The target, a RelE/ParE family toxin of a type II toxin-antitoxin system from an unclassified Sphingomonas: MTRLEVSTAGENDLDEILTYSTIRFGDPVASDYFFGFQDSFDRLLQNPRLGRLVEEAGKDVRCLSYRRHRIFYEIDRDIVRVLRILHHSMDVDRDLFG

The starting binder, an antibody Fv: VH: QVQLLESGAELARPGASVKLSCKASGYTSYTEPDQWVRQRPGQGLEWIGAIILYTQLTRYSQKFKGKATLTADTSSSTASMQLSSLASEDSAVYYCARKFSLRFYWGQGTSVTVSS VL: DIQMTQSPSSLSASLGGKVTITCKANQDQGNKVAWYQHKPGKGPRLLIYYTSYLQSGISSRFSGSGSGRDYSFSISNLEPEDAATYYCLQWNSSSRTFGGGTKLEIK

Here is the predicted structure of the unmutated complex.
């Protein structure tokens, strides 16, 4: 059935978010944030087309918002592949996916 | 297939501590939380807490804060729960569960008996 | 604190029949409710996730529905293997809460 994969770039994004959240806000806040990512990934696995298409990010790239971040992903048959997880204030262009 | 290898049954005295472990055969990623649940004799299921292995971030039921401590070793895909200050009320079967995408894998349960 | 009131606490039903179990929360759950089957000597088994999503490999005889604070779970065409205790579970908060359970006996 549908599986979730996170790209290397997406894993690096998660590491940066983890480090920032833990240093700035402490473990309880970081925990709440990261368990919420798990809820967001569950929503994508249940409904892969939930996020809107974002042409600026590339062909067939979709985006789902979660708090102050955007989850950019693609659908490859039965795989939902997270490409990037970027702060909502960042301008989207193809160089960020590239 | 994913299989969970749980540590064996524990017999402890009041006031002692025990550490239960749950090892998954398979890969570890940022999407693999482990959860812990118990069932006391004649009682329903109680959720204890969860840990995201790769981040070590935890979440506890208010009832189990100070009682349970969750840790993980991502290199061995092992989650552990230490139960401290054991009392007779902590005698139960303890279950771990590991989530891979939308699939949940549950252990068969580890018995903890606290006797005076 | 989220409370899940599950009803009934026990019931008995005949093979081939249908049963319905309910859970009522003290707060809106946003459909973050799951249903578990538990048999002695085995780990719990997830049947229904997010109110109505049937898990892979689980019979379509199991179904779930609901919204807000009120959730229902049904088993149709009862089989002997359905004898078990069933639990609802919510996760619309920082912790998760099981209902009290429903013991189902098959006559």
């Amino acid at each position: 059935m549908t599986r979730l994969e996170v790209s290397t770039a997406g894993e690096n994004d998660l590491d940066e978010i983890l480090t920032y959240s833990t240093i700035r806000f402490g473990d309880p806040v970081a925990s709440d944030y990261f368990f919420g990512f798990q809820d967001s990934f569950d929503r994508l696995l249940q409904n892969p087309r939930l996020g809107r298409l974002v042409e600026e990010a590339g062909k067939d790239v979709r985006c789902l918002s979660y708090r102050r971040h955007r989850i950019f992903y693609e659908i490859d048959r039965d795989i939902v592949r997270v490409l990037r997880i970027l702060h909502h204030s960042m301008d989207v262009d193809r160089d960020l996916f590239g | 297939q994913v299989q969970l290898l749980e540590s064996g049954a524990e017999l402890a005295r009041p006031g002692a501590s025990v550490k239960l472990s749950c090892k998954a055969s398979g890969y570890t990623s940022y999407t693999e939380p482990d959860q812990w649940v118990r069932q006391r004799p004649g009682q329903g299921l109680e959720w204890i807490g969860a840990i995201i292995l790769y981040t070590q971030l935890t979440r506890y039921s208010q009832k189990f804060k100070g009682k349970a401590t969750l840790t993980a070793d991502t290199s061995s895909s092992t989650a552990s729960m230490q139960l401290s200050s054991l009392a007779s009320e902590d005698s139960a079967v303890y279950y771990c569960a590991r989530k891979f995408s939308l699939r949940f894998y549950w252990g068969q349960g580890t018995s903890v008996t606290v006797s005076s | 604190d989220i409370q899940m009131t599950q009803s009934p606490s026990s019931l008995s039903a005949s093979l081939g029949g249908k049963v319905t179990i309910t859970c009522k929360a003290n707060q809106d759950q946003g459909n973050k409710v799951a249903w578990y089957q538990h048999k002695p000597g085995k780990g719990p088994r997830l049947l229904i996730y997010y109110t109505s999503y049937l898990q892979s490999g689980i019979s379509s005889r199991f179904s779930g529905s609901g919204s807000g604070r009120d959730y229902s779970f049904s088993i149709s065409n009862l089989e002997p293997e359905d004898a078990a205790t069933y639990y609802c579970l919510q996760w619309n908060s920082s912790s998760r809460t099981f209902g009290g359970g429903t013991k189902l006996e098959i006559k």

The site was largely helical, with a hydrophobic face (Leu14, Leu18, Phe34, Phe35) that continued past Gln38 to Phe41, Leu45 and the strand residue Leu4. Around it lay the acids Glu11, Asp15, Asp32, Asp39 and Asp42. Binder residues carry the prefix H: or L: for the heavy or light chain and are numbered sequentially along each; target residues have no prefix.

All structures and outcomes were computed, with a predicted interface rather than an assay deciding each comparison. Each variant was judged against its parent sequence, the best design up to that point.

The variant changing H: threonine 31 to serine seemed, in the prediction, to bind less strongly than the parent sequence. Threonine had rested against Leu4 and Phe41, whereas serine kept only Phe41. The missing methyl group probably accounted for the difference.

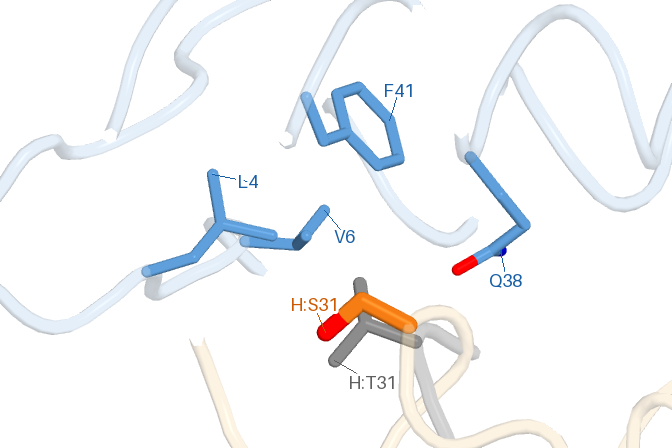
H: threonine 31 to serine near Leu4 and Phe41, with the old side chain gray, the new one orange and target residues blue. Dashes in these pictures mark polar contacts in a single prediction; the discussion ignores those that don't recur across predictions.

When H: tyrosine 30 to leucine and H: isoleucine 52 to phenylalanine were introduced, binding was predicted to weaken greatly. The tyrosine had lain against Glu11 and Leu14 and hydrogen-bonded to Asp15, while the isoleucine had met Phe34 and Phe35. The variant could not be placed reliably, so a lost hydrogen bond and crowding among aromatic rings remained only possible causes.

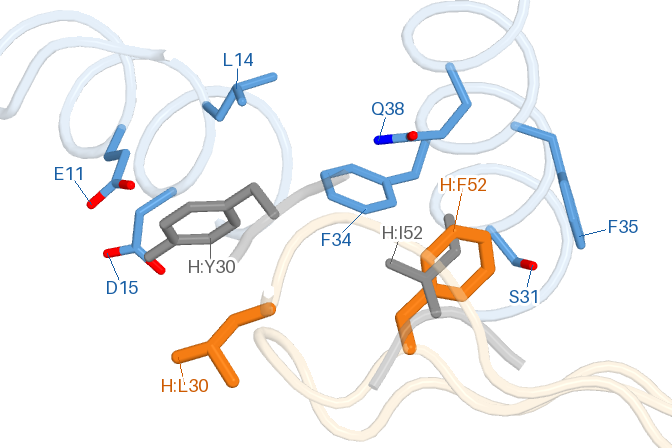
H: tyrosine 30 to leucine and H: isoleucine 52 to phenylalanine, with Glu11, Leu14, Asp15, Phe34 and Phe35.

If the binder took on H: leucine 53 to proline and H: threonine 55 to proline, its engagement was expected to be severely impaired. H:53 made no lasting contact in either form, and H:Pro55 still met Leu18 and Phe34. Contacts elsewhere were both gained and lost. The prolines may have strained CDR-H2, but the contacts alone did not explain so large a decline.

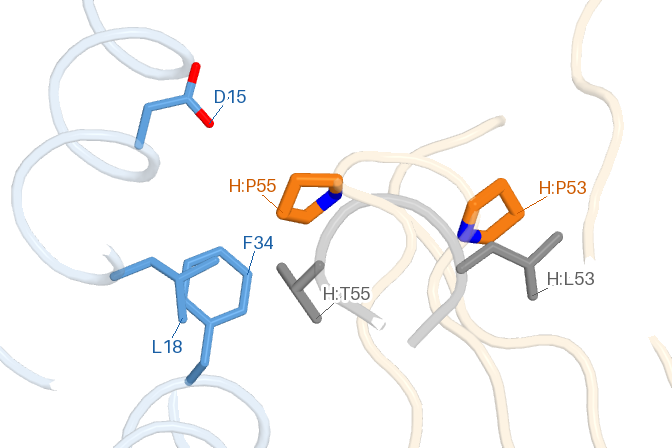
H: leucine 53 to proline and H: threonine 55 to proline, with Asp15, Leu18 and Phe34.

Introducing H: threonine 58 to phenylalanine and H: leucine 102 to aspartate sharply decreased the predicted affinity. The threonine backbone had hydrogen-bonded to Ser31, and the leucine had covered Asp42, Leu45 and Gln46. No dependable model of the complex emerged. A carboxylate beside Asp42 would plausibly be repelled, although the phenylalanine could also have contributed.

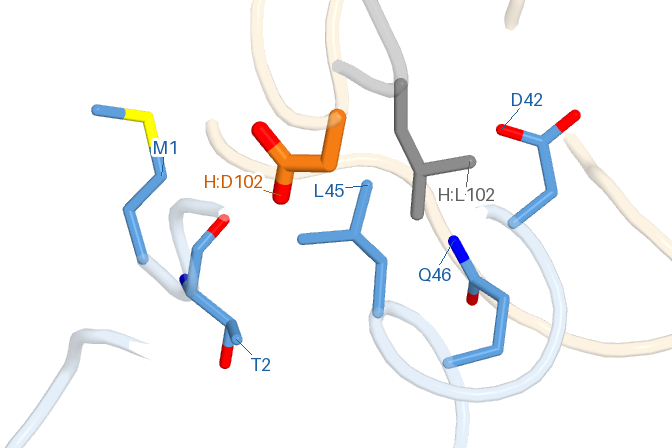
H: leucine 102 to aspartate, with Asp42, Leu45 and Gln46.

The variant changing L: lysine 32 to phenylalanine appeared in the model to bind far less strongly. A salt bridge to Asp39 gave way to a glancing contact with Arg43, and L:Tyr49 lost its hydrogen bond to Asp42. A neutral ring seemed a poor substitute for a positive charge on this acidic stretch.

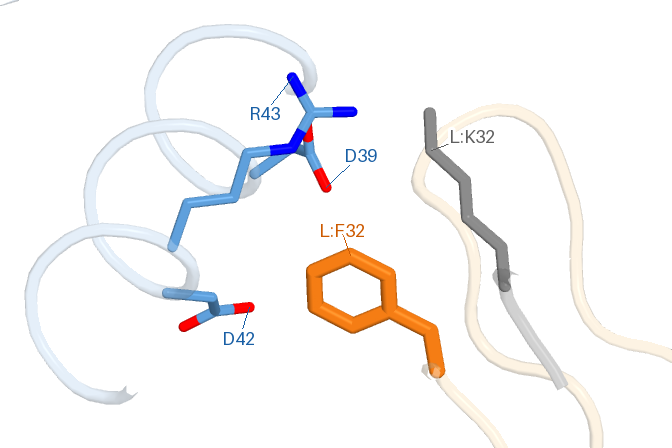
L: lysine 32 to phenylalanine, with Asp39, Asp42 and Arg43.

With H: tyrosine 30 to arginine and H: leucine 57 to histidine introduced, the computed binding weakened. Arginine formed a salt bridge to Glu11 but gave up Leu14 and Asp15. Histidine hydrogen-bonded to Asp15 and Thr19 while leaving Ala30 and Ser31. Nearby, H:Thr58 lost its bond to Ser31 and H:Arg59 its salt bridge to Asp32. The new polar contacts apparently did not repay these losses.

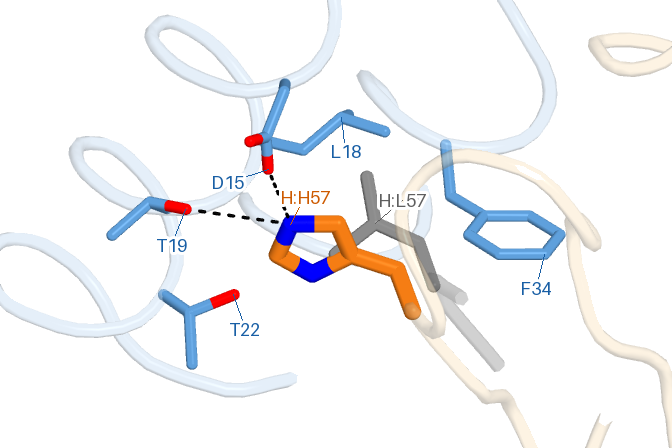
H: leucine 57 to histidine, with Asp15, Leu18, Thr19 and Phe34, the old binder laid onto the new pose.

If the binder took on H: proline 33 to aspartate, its engagement was predicted to suffer. Both residues merely grazed Gln38. Elsewhere H:Ile52 gained contact with Gln38, and H:Ser101 lost its hydrogen bond to the Leu4 backbone. These changes explained little; the cost may have come from bringing negative charge toward an acidic site.

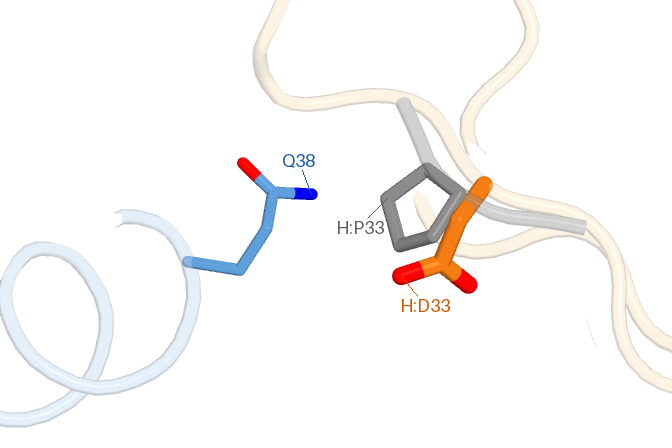
H: proline 33 to aspartate, beside Gln38.

Introducing H: threonine 55 to alanine and H: arginine 103 to alanine increased the predicted affinity. H:Ala55 kept Leu18 and released Phe34, while H:Tyr54 settled against Leu14 and Phe34 and H:Ile52 reached Gln38. The arginine had only brushed Met1. The smaller residue at H:55 may have let the loop seat better, outweighing lost contacts from H:Ser101 to Leu4 and L:Tyr53 to Gln46, but neither mutation was tested alone. Both entered the parent sequence.

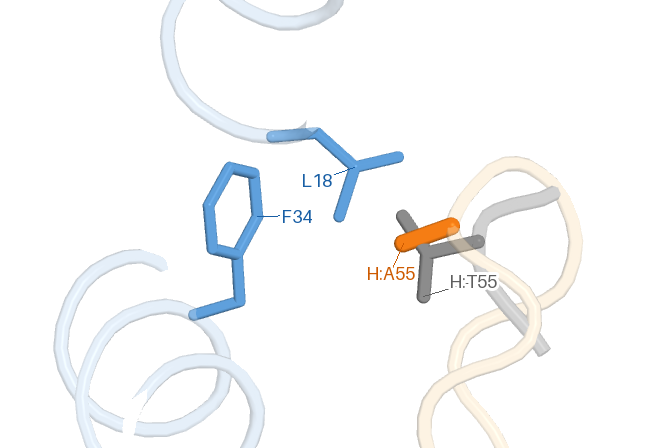
H: threonine 55 to alanine, with Leu18 and Phe34.

The variant changing H: proline 33 to serine seemed, by computation, to bind more strongly than this new parent. Proline had by now come to rest on Gln38, which serine scarcely reached, and H:Phe100 lost contact with Met1 and Arg3. However, H:Tyr30 packed against Asp15 and L:Trp91 gained a hydrogen bond to Asp39. A small neutral residue may have relaxed the loop without the charge of aspartate. The serine was carried forward.

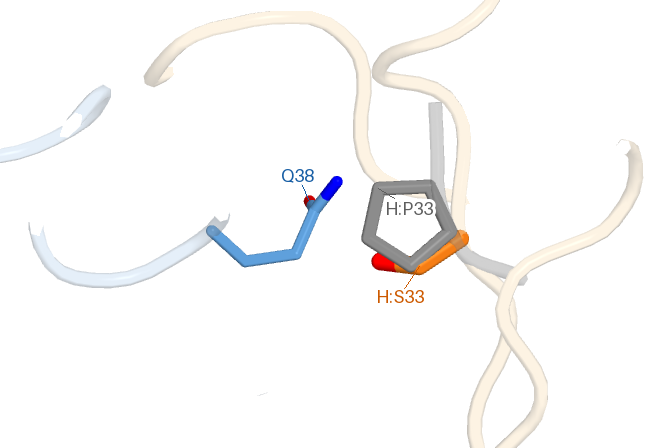
H: proline 33 to serine, beside Gln38.

When H: arginine 59 to glutamate and H: leucine 102 to tryptophan were introduced, the modelled binding weakened greatly. Glutamate stayed against Phe35 but lost the salt bridge to Asp32. Tryptophan lay on Met1 and Arg3 instead of Asp42 and Leu45, and the binder shifted on the target. Charge repulsion, excess bulk or both could have been responsible.

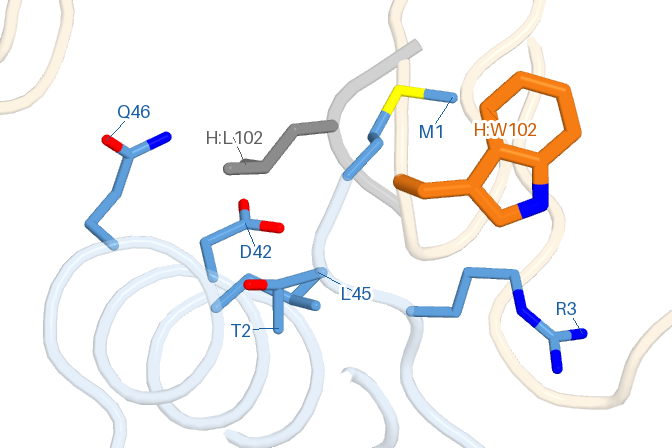
H: leucine 102 to tryptophan, with Met1, Arg3, Asp42 and Leu45.

If the current parent sequence took on H: threonine 31 to serine, its engagement was expected to be preserved. Serine only skimmed Leu4, Gln38 and Phe41, while L:Tyr49 gained packing against Asp42. The methyl group seemed to matter less than in the starting design, for reasons the contacts left unclear. Threonine was retained.

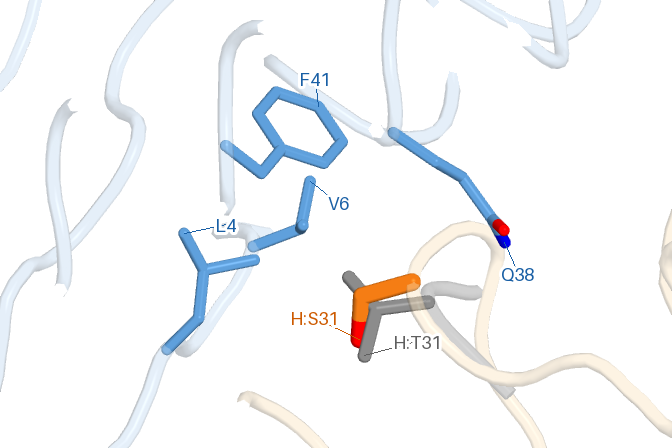
H: threonine 31 to serine, with Leu4, Gln38 and Phe41.

Introducing H: threonine 31 to serine together with L: tyrosine 53 to serine left the predicted affinity about unchanged. H:Ser31 again made only light contact. L:Tyr53, back against Gln46 in this parent, gave way to a serine that hydrogen-bonded to the same residue, and L:Trp91 lost its bond to Asp39. The exchanges seemed to balance, and neither mutation was kept.

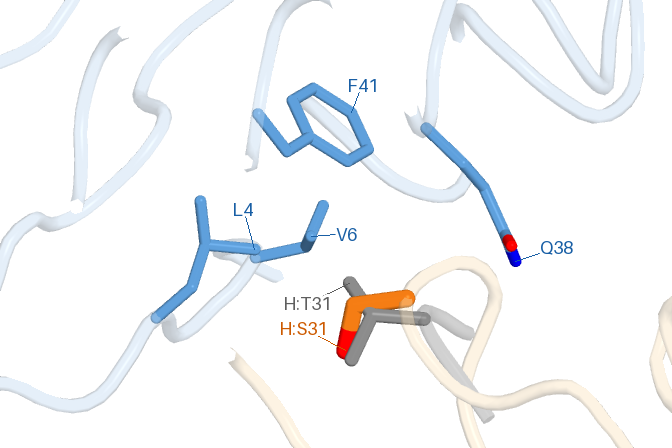
H: threonine 31 to serine, with Leu4, Val6, Gln38 and Phe41.

The variant combining H: isoleucine 52 to lysine and H: arginine 59 to lysine appeared, in the prediction, to bind far less strongly. Its position on the target was too uncertain to interpret. Burying a charge where isoleucine had met Phe34 and Phe35 was a likely penalty, though lysine at H:59 might also have failed to reproduce arginine's contacts with Asp32 and Phe35.

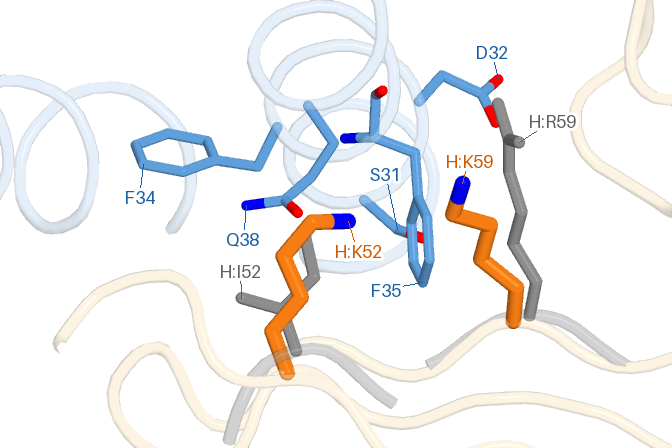
H: isoleucine 52 to lysine and H: arginine 59 to lysine, with Asp32, Phe34 and Phe35, the variant laid onto the earlier design's pose.

When L: lysine 32 to phenylalanine was introduced into the current parent sequence, binding was predicted to weaken. This time the ring lay against Arg43, but the salt bridge to Asp39 disappeared, as did the hydrogen bonds from L:Tyr49 to Asp42 and L:Trp91 to Asp39. In both backgrounds, the lysine seemed to support a wider polar network.

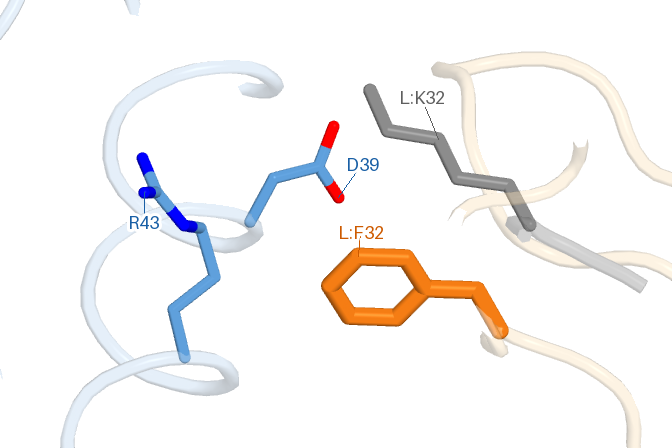
L: lysine 32 to phenylalanine, with Asp39 and Arg43.

If the binder took on H: isoleucine 52 to valine and H: leucine 102 to arginine, its engagement was expected to be badly impaired. No trustworthy structure resulted. Valine may have underfilled the space against Phe34, Phe35 and Gln38. Arginine, though complementary in charge to Asp42, may have fitted poorly beside Leu45. The two effects could not be separated.

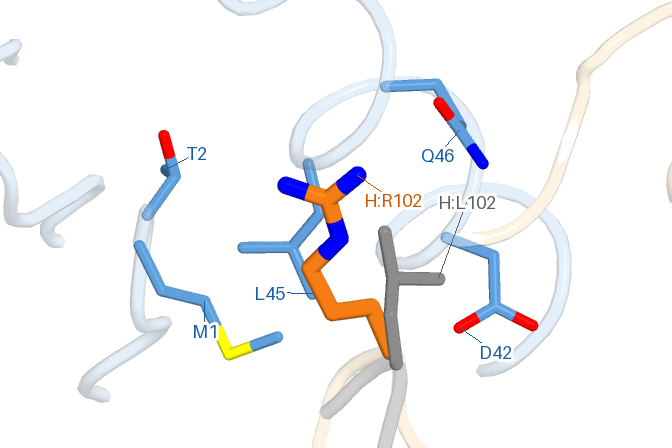
H: leucine 102 to arginine, with Asp42, Leu45 and Gln46.

Introducing H: serine 101 to proline and L: tyrosine 50 to isoleucine greatly decreased the computed affinity. In this parent, the serine hydrogen-bonded to the Leu4 backbone; proline touched Leu4 and Leu45 but had no donor to offer. Isoleucine lost the tyrosine's contact with Gln46, and the bond from L:Trp91 to Asp39 also went. Either mutation could have driven the decline.

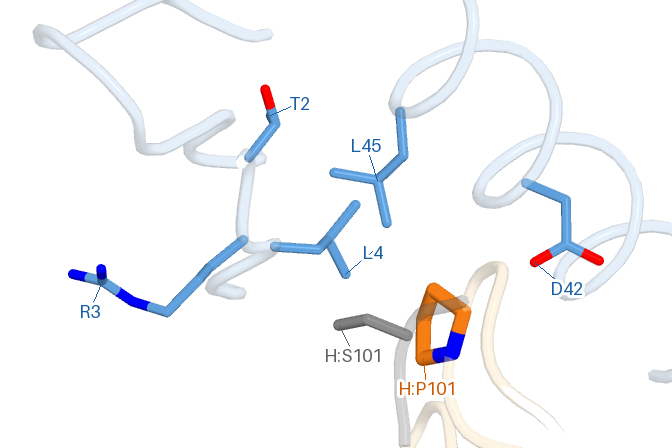
H: serine 101 to proline, with Leu4 and Leu45.

The variant combining H: serine 33 to glutamine and H: tyrosine 54 to lysine seemed in the model to bind about as strongly as the parent sequence. Glutamine hydrogen-bonded to Gln38, and lysine exchanged packing on Leu14 and Phe34 for a salt bridge to Glu11. Polar gains may have offset the hydrophobic loss, and the parent was retained.

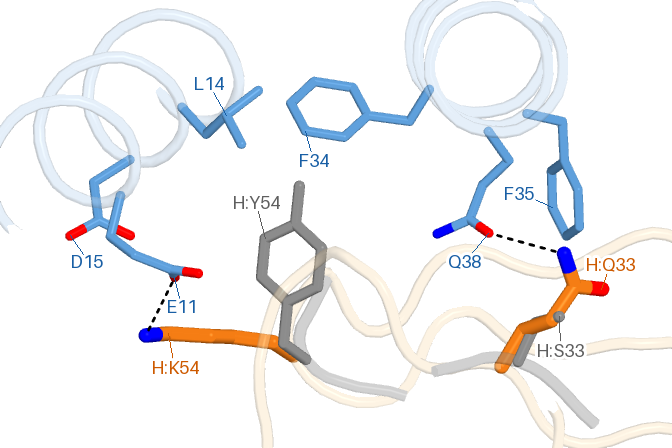
H: serine 33 to glutamine and H: tyrosine 54 to lysine, with Glu11, Leu14, Phe34 and Gln38.

The best design overall carried H: proline 33 to serine, H: threonine 55 to alanine and H: arginine 103 to alanine. It was predicted to bind far better than the starting binder, and its interface was modelled with confidence.

Its sequence: VH: QVQLLESGAELARPGASVKLSCKASGYTSYTESDQWVRQRPGQGLEWIGAIILYAQLTRYSQKFKGKATLTADTSSSTASMQLSSLASEDSAVYYCARKFSLAFYWGQGTSVTVSS VL: DIQMTQSPSSLSASLGGKVTITCKANQDQGNKVAWYQHKPGKGPRLLIYYTSYLQSGISSRFSGSGSGRDYSFSISNLEPEDAATYYCLQWNSSSRTFGGGTKLEIK

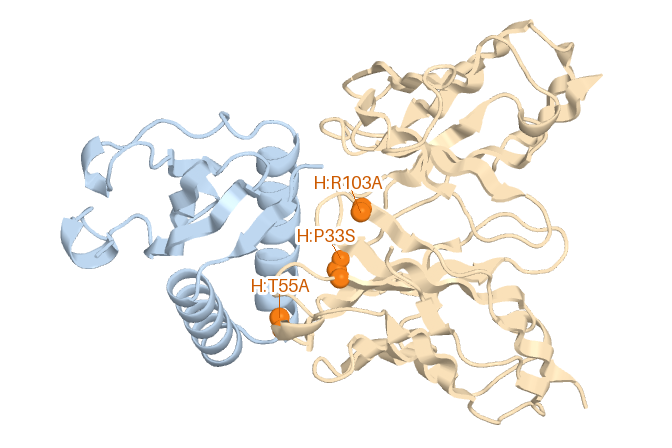
The whole final complex, with the target pale blue, the binder pale orange and the side chains that differ from the start as orange spheres.

Taken together, the predictions favored a binder that covered the hydrophobic face with nonpolar side chains and met the surrounding acids with cations or hydrogen-bond donors. H:Ile52, H:Tyr54, H:Ala55 and H:Leu57 covered Leu14, Leu18, Phe34 and Phe35, while H:Thr31 lay on Leu4 and Phe41 and H:Leu102 on Leu45. H:Arg59, L:Lys32 and the untested H:Lys99 paired with Asp32, Asp39 and Asp42, respectively. Hydrogen bonds ran from H:Tyr30 to Asp15, L:Trp91 to Asp39, L:Tyr49 to Asp42 and H:Ser101 to the Leu4 backbone.

The predictions preferred serine to proline at H:33, and alanines at H:55 and H:103 as a pair. In the improved background they tolerated serine at H:31, alone or with serine at L:53, and glutamine at H:33 with lysine at H:54. Single mutations argued against an acid at H:33 and against trading the charge of L:Lys32 for a phenyl ring. With less certainty, because the evidence came from paired mutations, the predictions also disfavored replacing H:Tyr30, H:Ile52, H:Arg59 or H:Leu102, and putting prolines into CDR-H2 or CDR-H3.